# A nanobody on the edge strand and helix of a response regulator domain

The surface covered here has two parts. One is the exposed edge of the target's first strand, whose backbone is free to pair with a binder. The other is the end of a helix and the loop after it, next to a greasy patch formed with two later strands. The target is a DNA-binding response regulator from the Terrabacteria group, the kind of protein that switches bacterial genes on or off in response to signals. The binder is a nanobody, numbered here sequentially along the chain shown.

Target sequence: MTATLNGEEIALTTREFSILDRLLSYPKQVFSRAQLMDEFWDSADAGNLRAVDVYITKLRQKLADCMDFDIVTVRGIGYKVVPR

Starting binder sequence: QVQLVESGGGSVQAGGSLRLSCAASGTLSSVNAMGWFRQAPGKEREGVAALVTFADLAYYADSVKGRFTVSLDNAKNTVYLQMNSLKPEDTALYYCAAGRRLFALLRSADAWDYWGQGTQVTVSA

Modelled complex:
Amino acid sequence: MTATLNGEEIALTTREFSILDRLLSYPKQVFSRAQLMDEFWDSADAGNLRAVDVYITKLRQKLADCMDFDIVTVRGIGYKVVPR
Amino acid sequence: QVQLVESGGGSVQAGGSLRLSCAASGTLSSVNAMGWFRQAPGKEREGVAALVTFADLAYYADSVKGRFTVSLDNAKNTVYLQMNSLKPEDTALYYCAAGRRLFALLRSADAWDYWGQGTQVTVSA
Repeated sequence: MTATLNGEEIALTTREFSILDRLLSYPKQVFSRAQLMDEFWDSADAGNLRAVDVYITKLRQKLADCMDFDIVTVRGIGYKVVPR
Repeated sequence: QVQLVESGGGSVQAGGSLRLSCAASGTLSSVNAMGWFRQAPGKEREGVAALVTFADLAYYADSVKGRFTVSLDNAKNTVYLQMNSLKPEDTALYYCAAGRRLFALLRSADAWDYWGQGTQVTVSA
């Protein structure tokens, strides 16, 4: 499966796809780092919430040219997608 | 409460082009994705292309990458599939689909909430 943003191919890993899909499926809904970790990481990694932040950073970089939505940090709570 | 009506199918020789259309009506506020699946005789229904309805973000099966383009006309609530460089292997019944979930778009027909009746595309050698 290949993704394009503004007609240009972007390379997303399976986990990046999964996180982006969850956020896009529920616009404006906040997902905590714990919620995302619990769903998309193995239980052995459950305590490393910083891994979620790393993936959000990667997504923001790969989506830098996106003009249609933002991945928004809600400080102390988590992340959401907000359509512009 | 979403209805999808496909059109634009037909017969074409290999190397040719077709443009499929899918007019959507009803309660579209819950629809975050629209796209196209296809089913050839004796095969499972497979995802072809899909897009996010509120962004210019699209997904393609590897078999159609570079040949097919999915697009949305928001004013007409119509999704299109432009099919270029058609091959006999593209022969199938093409279905329009609409739904909420994105990641499973091309991997699982079960994730999609609404379906059209299908339009036949036949590509001869």

The structures and the effects on binding are all a prediction model's reasonable guesses; nothing here has been measured.

In the starting model, binder CDR2 lies along the target's first strand. A58 and D56 pair backbone to backbone with target T4 and N6, while F54 reaches the patch of L24, P27, F69 and P83. CDR3 covers the helix around D21 and S25. Framework residues add to the edge: Y60 pairs with T2, D62 bonds to M1 and T2, and K65 forms a salt bridge with E9. Each step changes the template, meaning the best design so far, and is compared with it.

## CDR2 and its neighbors on the greasy patch

Step 1 combines F54M and A58L, both in CDR2. The pair is far inferior by the score, so the template stays. F54 packs on L24, P27, F69 and P83, and A58 offers its backbone to T4. The model no longer places either new residue confidently, so the contacts cannot say why. Methionine is greasy but lacks an aromatic ring, which may matter in this patch.

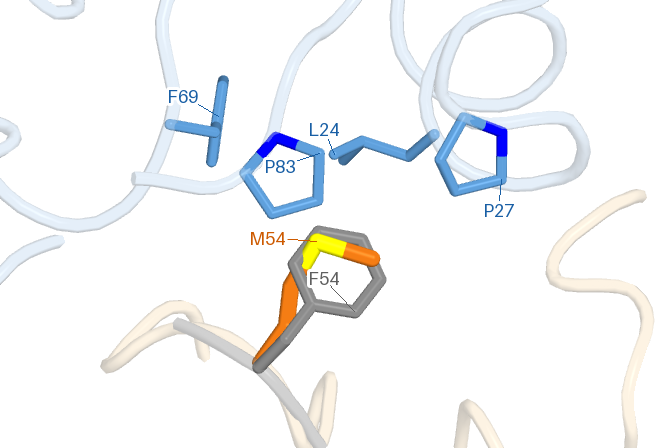
Close-up of F54M, with the old side chain gray, the new one orange and target residues L24, P27, F69 and P83 blue. Here and below, any dashes link polar atoms that lie close in one sampled model; the description keeps to bonds found in a majority of the models.

Step 2 tries N32A in CDR1 with F54K in CDR2. It is predicted to bind far worse, and the template is kept. The N32 side chain hydrogen-bonds to the backbone of S25, which alanine cannot do, and lysine brings a charge to the greasy patch. Either change could plausibly hurt, but the pose is too uncertain to divide the blame.

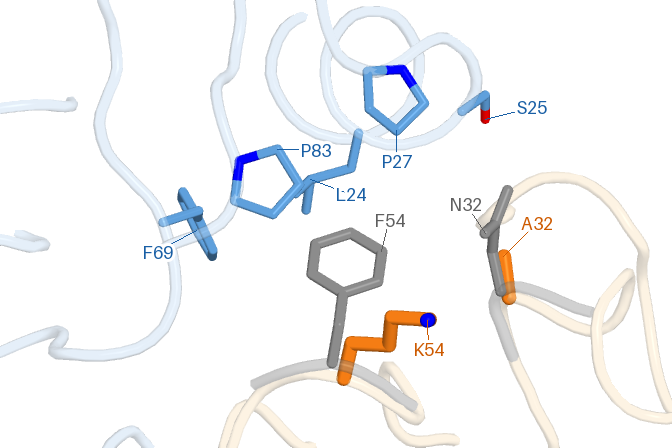
Close-up of F54K and N32A beside target residues L24, S25, P27, F69 and P83.

Step 3 pairs D56V in CDR2 with R100K in CDR3. By the score the result is inferior, and the template does not change. D56 packs on N6 and makes backbone hydrogen bonds to N6 and D68; the R100 side chain bonds to the backbone of S25 and packs on Y26. With neither replacement placed confidently, the cause stays open, though valine does give up a polar side chain beside polar N6.

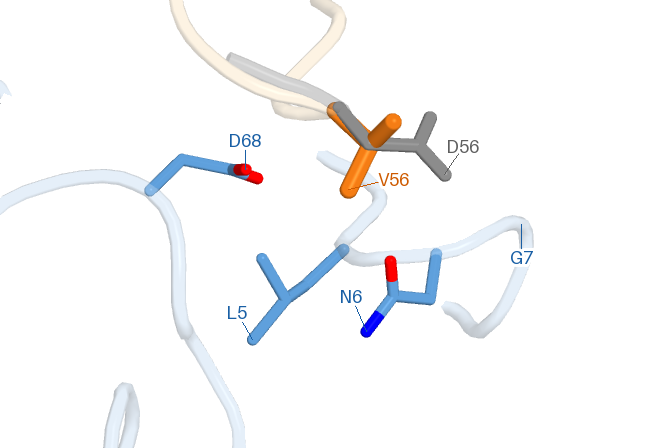
Close-up of D56V near target residues L5, N6, G7 and D68.

## CDR3 at the end of the helix

Step 4 makes one substitution, L102G in CDR3. It is superior by the score and becomes the template. L102 packs on D21 and L24 and has a backbone hydrogen bond to D21. G102 instead pairs backbone to backbone with S25. Nearby, R100 no longer packs on Y26, R101 moves away from the like-charged R22, and F103 loses its backbone bond to D21. Removing a bulky side chain probably lets the loop settle differently against the helix.

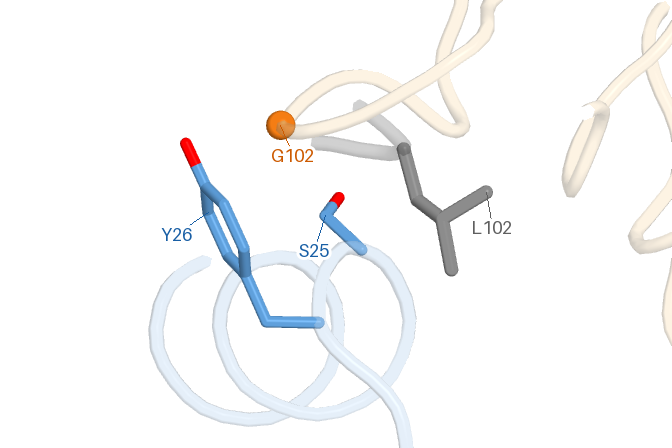
Close-up of L102G, with the old binder laid onto the new pose, near target residues S25 and Y26.

## The middle of CDR2

Step 5 tests A55R alone. It is predicted to bind far worse, and the template with G102 remains. A55 is a small residue resting on D68 and F69. The arginine has no confident placement; its size is the likeliest problem, since its positive charge should in principle suit D68.

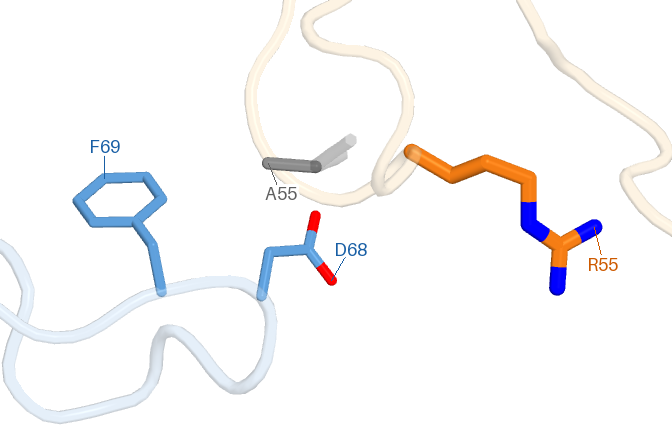
Close-up of A55R beside target residues D68 and F69.

Step 6 brings together F54Y in CDR2 and L105M in CDR3. The pair is superior by the score and is carried forward. Y54 keeps all of F54's packing and adds a side-chain hydrogen bond to the backbone of L24. M105 only grazes D21, where L105 packed on F17 and D21. R100 again packs on Y26 and F103 on F17, while R101 returns close to R22. The tyrosine hydroxyl offers a plausible reason for the gain, but the two substitutions are not separated.

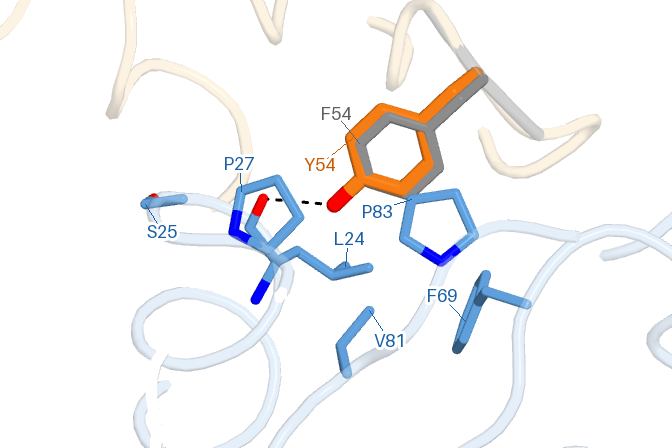
Close-up of F54Y among target residues L24, S25, P27, F69, V81 and P83.

Step 7 changes neighbors, A55P and L57F. The outcome is far inferior by the score, leaving the template as it is. A55 sits on D68 and F69, and L57 packs on L5 and F69. Neither new side chain is placed with confidence. Both are larger than the ones they replace, which may be more than this close-fitting stretch allows.

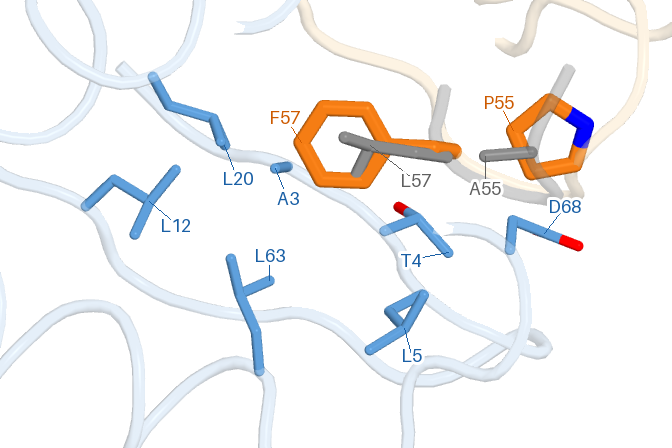
Close-up of L57F and A55P near target residues A3, T4, L5, L12, L20, L63 and D68.

Step 8 joins D56F in CDR2 to R101G in CDR3. It is predicted to bind worse, and the template stands. F56 keeps every listed contact of D56, including the backbone bonds to N6 and D68. G101 barely meets S25, on which R101 packs, though it also removes a positive charge close to R22. The lost arginine contact may contribute, but the contacts do not settle the matter.

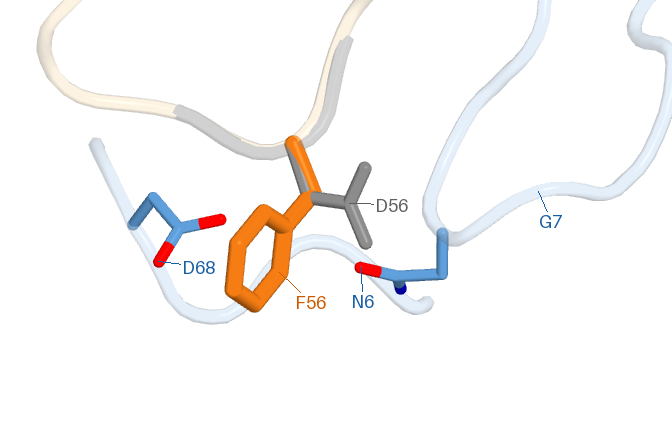
Close-up of D56F beside target residues N6, G7 and D68.

Step 9 combines L57A and A58Q. The result is far inferior by the score, and the template is retained. Q58 keeps the backbone pairing with T4, but A57 makes only slight contact with T4 and L5. M105 gains packing on D21, while N32 loses its bond to S25, Y54 its packing on F69, and Y60 its packing on T4. Alanine is probably too small to fill leucine's place.

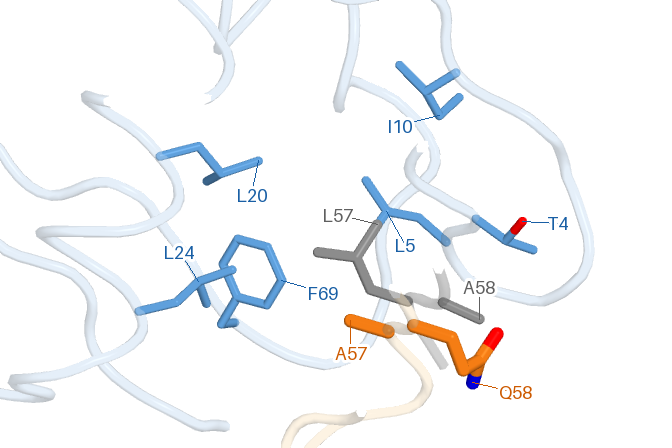
Close-up of L57A and A58Q near target residues T4, L5, I10, L20, L24 and F69.

Step 10 returns to the same stretch with A55H and L57V. It is predicted to bind far worse, so the template is unchanged. Before the change, A55 rests on D68 and F69 and L57 on L5 and F69; afterward neither residue has a dependable position. Histidine's added bulk at 55 is a reasonable suspect, though valine's part cannot be excluded.

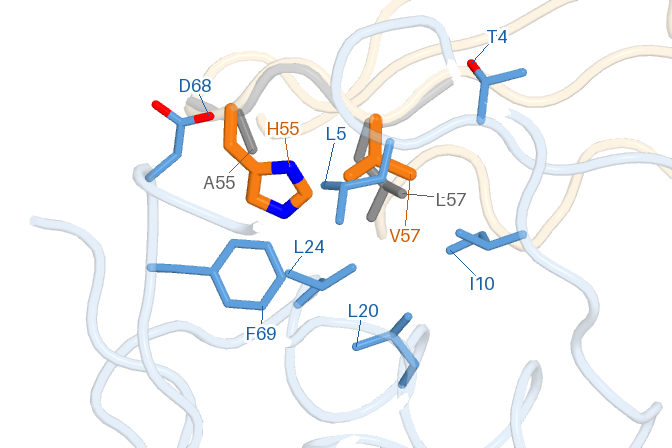
Close-up of L57V and A55H, with the variant laid onto the earlier design's pose, near target residues T4, L5, I10, L20, L24, D68 and F69.

Step 11 pairs D56K with A58W. By the score it is far inferior, and the template holds. K56 preserves the contacts of D56, and W58 keeps its pairing with T4 while adding packing on T4 and N6. Around them, N32 leaves P27, Y54 leaves F69, and Y60 leaves T4. The large tryptophan may gain its own contacts at its neighbors' expense.

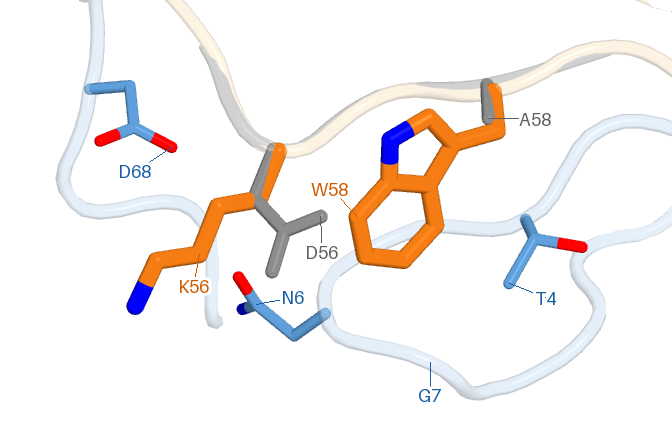
Close-up of D56K and A58W beside target residues T4, N6, G7 and D68.

## The outer contacts of CDR3 and CDR1

Step 12 makes the single substitution R107K, late in CDR3. The score is about the same, and the template is not replaced. R107 packs on M1, whereas K107 has no lasting contact with the target. The positive charge is kept, and the M1 contact seems to carry little weight in the prediction.

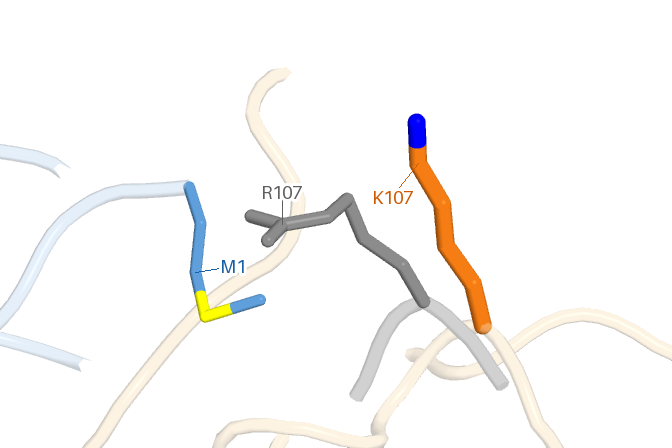
Close-up of R107K near target residue M1.

Step 13 puts N32W in CDR1 together with D56S in CDR2. The pair is predicted to bind far worse, and the template stays in place. S56 keeps the backbone bonds of D56 and gains another hydrogen bond to N6. W32 still packs on S25 and P27 but loses N32's bond to the S25 backbone. Y54 also loses F69, R100 loses Y26, and F103 loses F17. Tryptophan's bulk may be what unsettles this area.

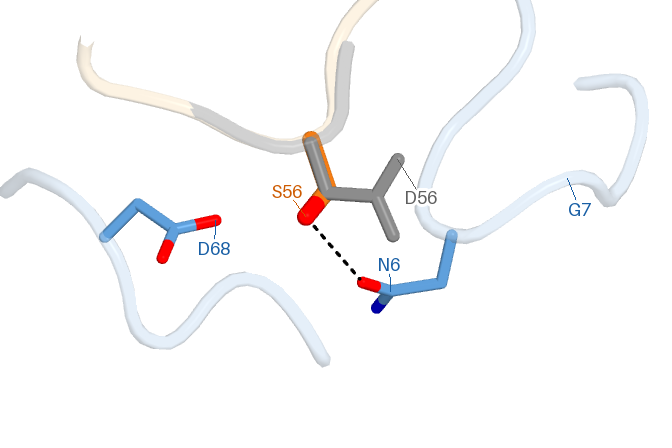
Close-up of D56S near target residues N6, G7 and D68.

## The CDR2 strand and the tip of CDR3

Step 14 combines Y54F and L57I. It is inferior by the score, and Y54 and L57 remain in the template. F54 lacks the hydroxyl, so the bond to the L24 backbone goes, along with packing on F69. I57 still packs on L5 and F69. In CDR3, R101 gains a hydrogen bond to Y26 and moves off R22, but R100 leaves Y26 and F103 leaves F17. The missing hydroxyl is a likely contributor, though not an isolated one.

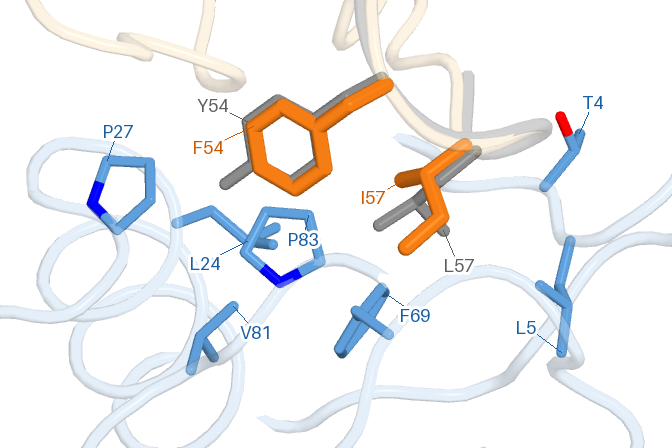
Close-up of Y54F and L57I among target residues T4, L5, L24, P27, F69, V81 and P83.

Step 15 tests F103I by itself. The score barely moves, and the template is kept. F103 packs on F17, D21 and L24; I103 gives up that packing and makes a backbone hydrogen bond to D21. The exchange appears roughly even, suggesting that an aromatic ring is not essential here.

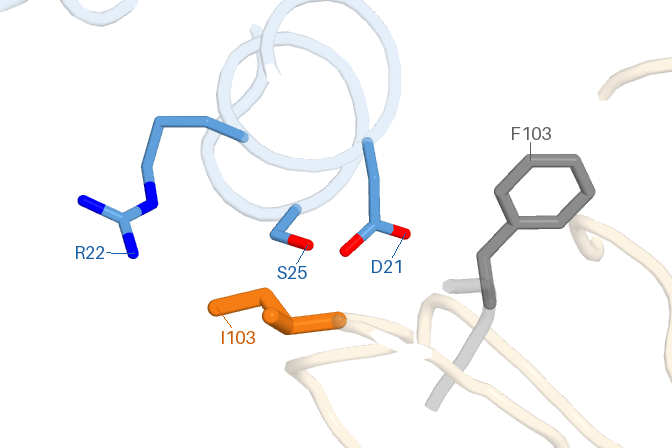
Close-up of F103I, with the old binder laid onto the new pose, near target residues D21, R22 and S25.

Step 16 joins L57V to F103Y. It is predicted to bind worse, and the template is not updated. V57 has only light contact with T4, L5, L24 and F69, and Y103 merely brushes S25. Y54 also loses its packing on F69. The smaller valine probably fills less of the space held by L57, but tyrosine's share is unknown.

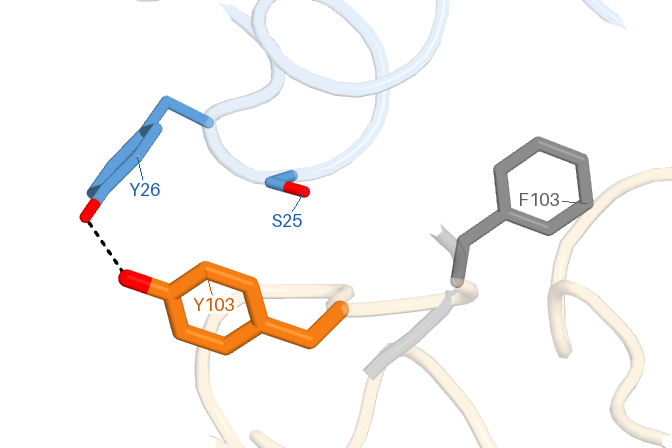
Close-up of F103Y, with the old binder laid onto the new pose, near target residues S25 and Y26.

Step 17 pairs A58F with F103Y. The result is far inferior by the score, so the template persists. F58 keeps the backbone pairing with T4, and Y103 still packs on D21 and L24 but not F17. Contacts weaken elsewhere: N32 with P27, Y54 with F69, and D56 with N6. The bulky ring at 58 may disturb this edge.

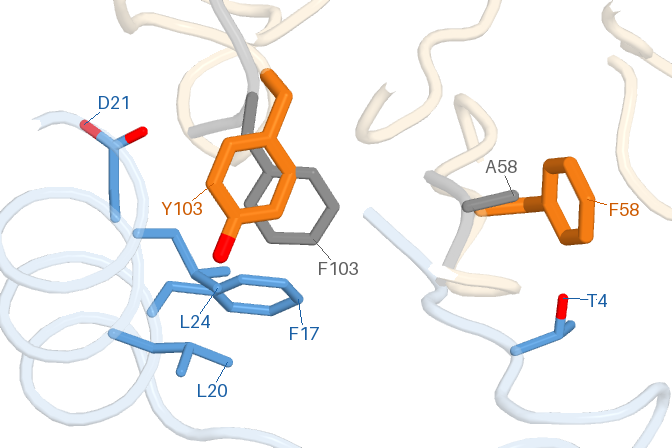
Close-up of F103Y and A58F near target residues T4, F17, L20, D21 and L24.

Step 18 makes two adjacent CDR3 substitutions, F103H and A104G. Together they are superior by the score and enter the template. H103 touches D21 and S25 only lightly, in place of F103's broad packing. G104 loses A104's packing on F17 and D21 but keeps the backbone bond to D21. The contacts do not explain the gain.

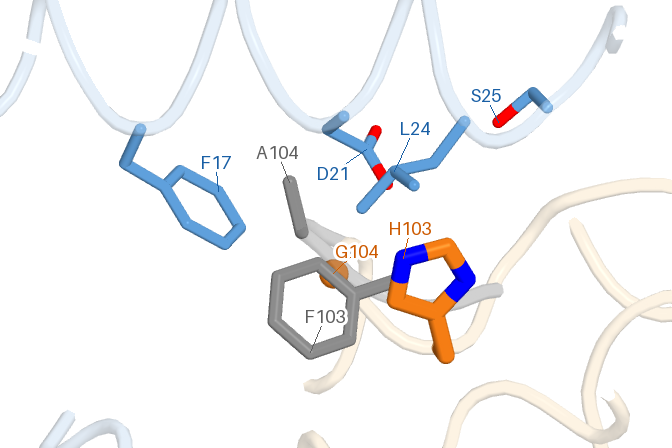
Close-up of F103H and A104G near target residues F17, D21, L24 and S25.

Step 19 combines D56N and A58H in CDR2. The pair is superior by the score and becomes the new template. N56 retains the contacts of D56 and adds a hydrogen bond to N6, while H58 keeps the backbone pairing with T4. That added bond may help, but S56 gains one too in a far inferior pair, so it cannot be the whole explanation.

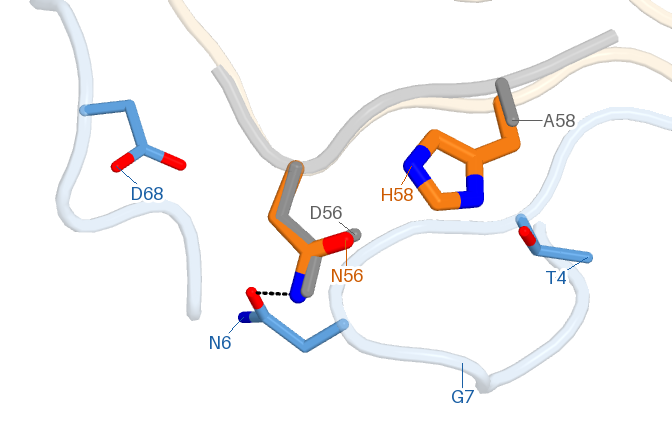
Close-up of D56N and A58H beside target residues T4, N6, G7 and D68.

## The finished interface

The design from step 19 is the overall best, far superior to the start by the score. It carries F54Y, D56N, A58H, L102G, F103H, A104G and L105M.

Final binder sequence: QVQLVESGGGSVQAGGSLRLSCAASGTLSSVNAMGWFRQAPGKEREGVAALVTYANLHYYADSVKGRFTVSLDNAKNTVYLQMNSLKPEDTALYYCAAGRRGHGMLRSADAWDYWGQGTQVTVSA

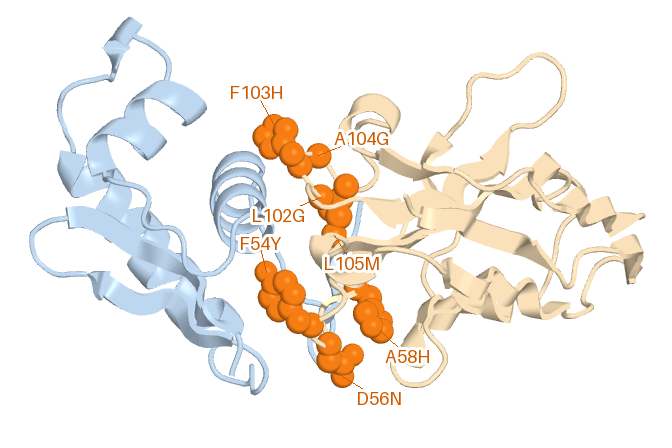
The whole final complex, with the target pale blue, the binder pale orange and the side chains that differ from the start shown as orange spheres.

## What this target wants from a binder

The predictions favor a CDR2 that lies along the target's first strand, with backbone pairing to T4 and N6. That pairing is not enough, since several far inferior variants keep it. Position 54 favors an aromatic side chain for the patch of L24, P27, F69 and P83, and tyrosine looks best, perhaps through its bond to L24. Methionine and lysine fare badly there, though always with a partner substitution.

Position 55 favors small alanine: arginine alone is far inferior, and proline and histidine fail in pairs. Position 57 favors leucine against L5 and F69, as every tested replacement sits in an inferior pair. At 56 and 58, asparagine with histidine is the only favored combination; the separate effects are unknown, and size alone does not explain the preferences at 58.

In CDR1, N32 is worth keeping for its side-chain bond to S25, although its replacements were never tested alone. CDR3 favors glycine at 102, the one gain traced to a single substitution. Position 103 is tolerant: isoleucine matches phenylalanine, and histidine succeeds alongside G104. R107 can become lysine at little predicted cost. The features to avoid are bulk at 55, a charge at 54 and a shrunken side chain at 57, with the last two resting on paired evidence.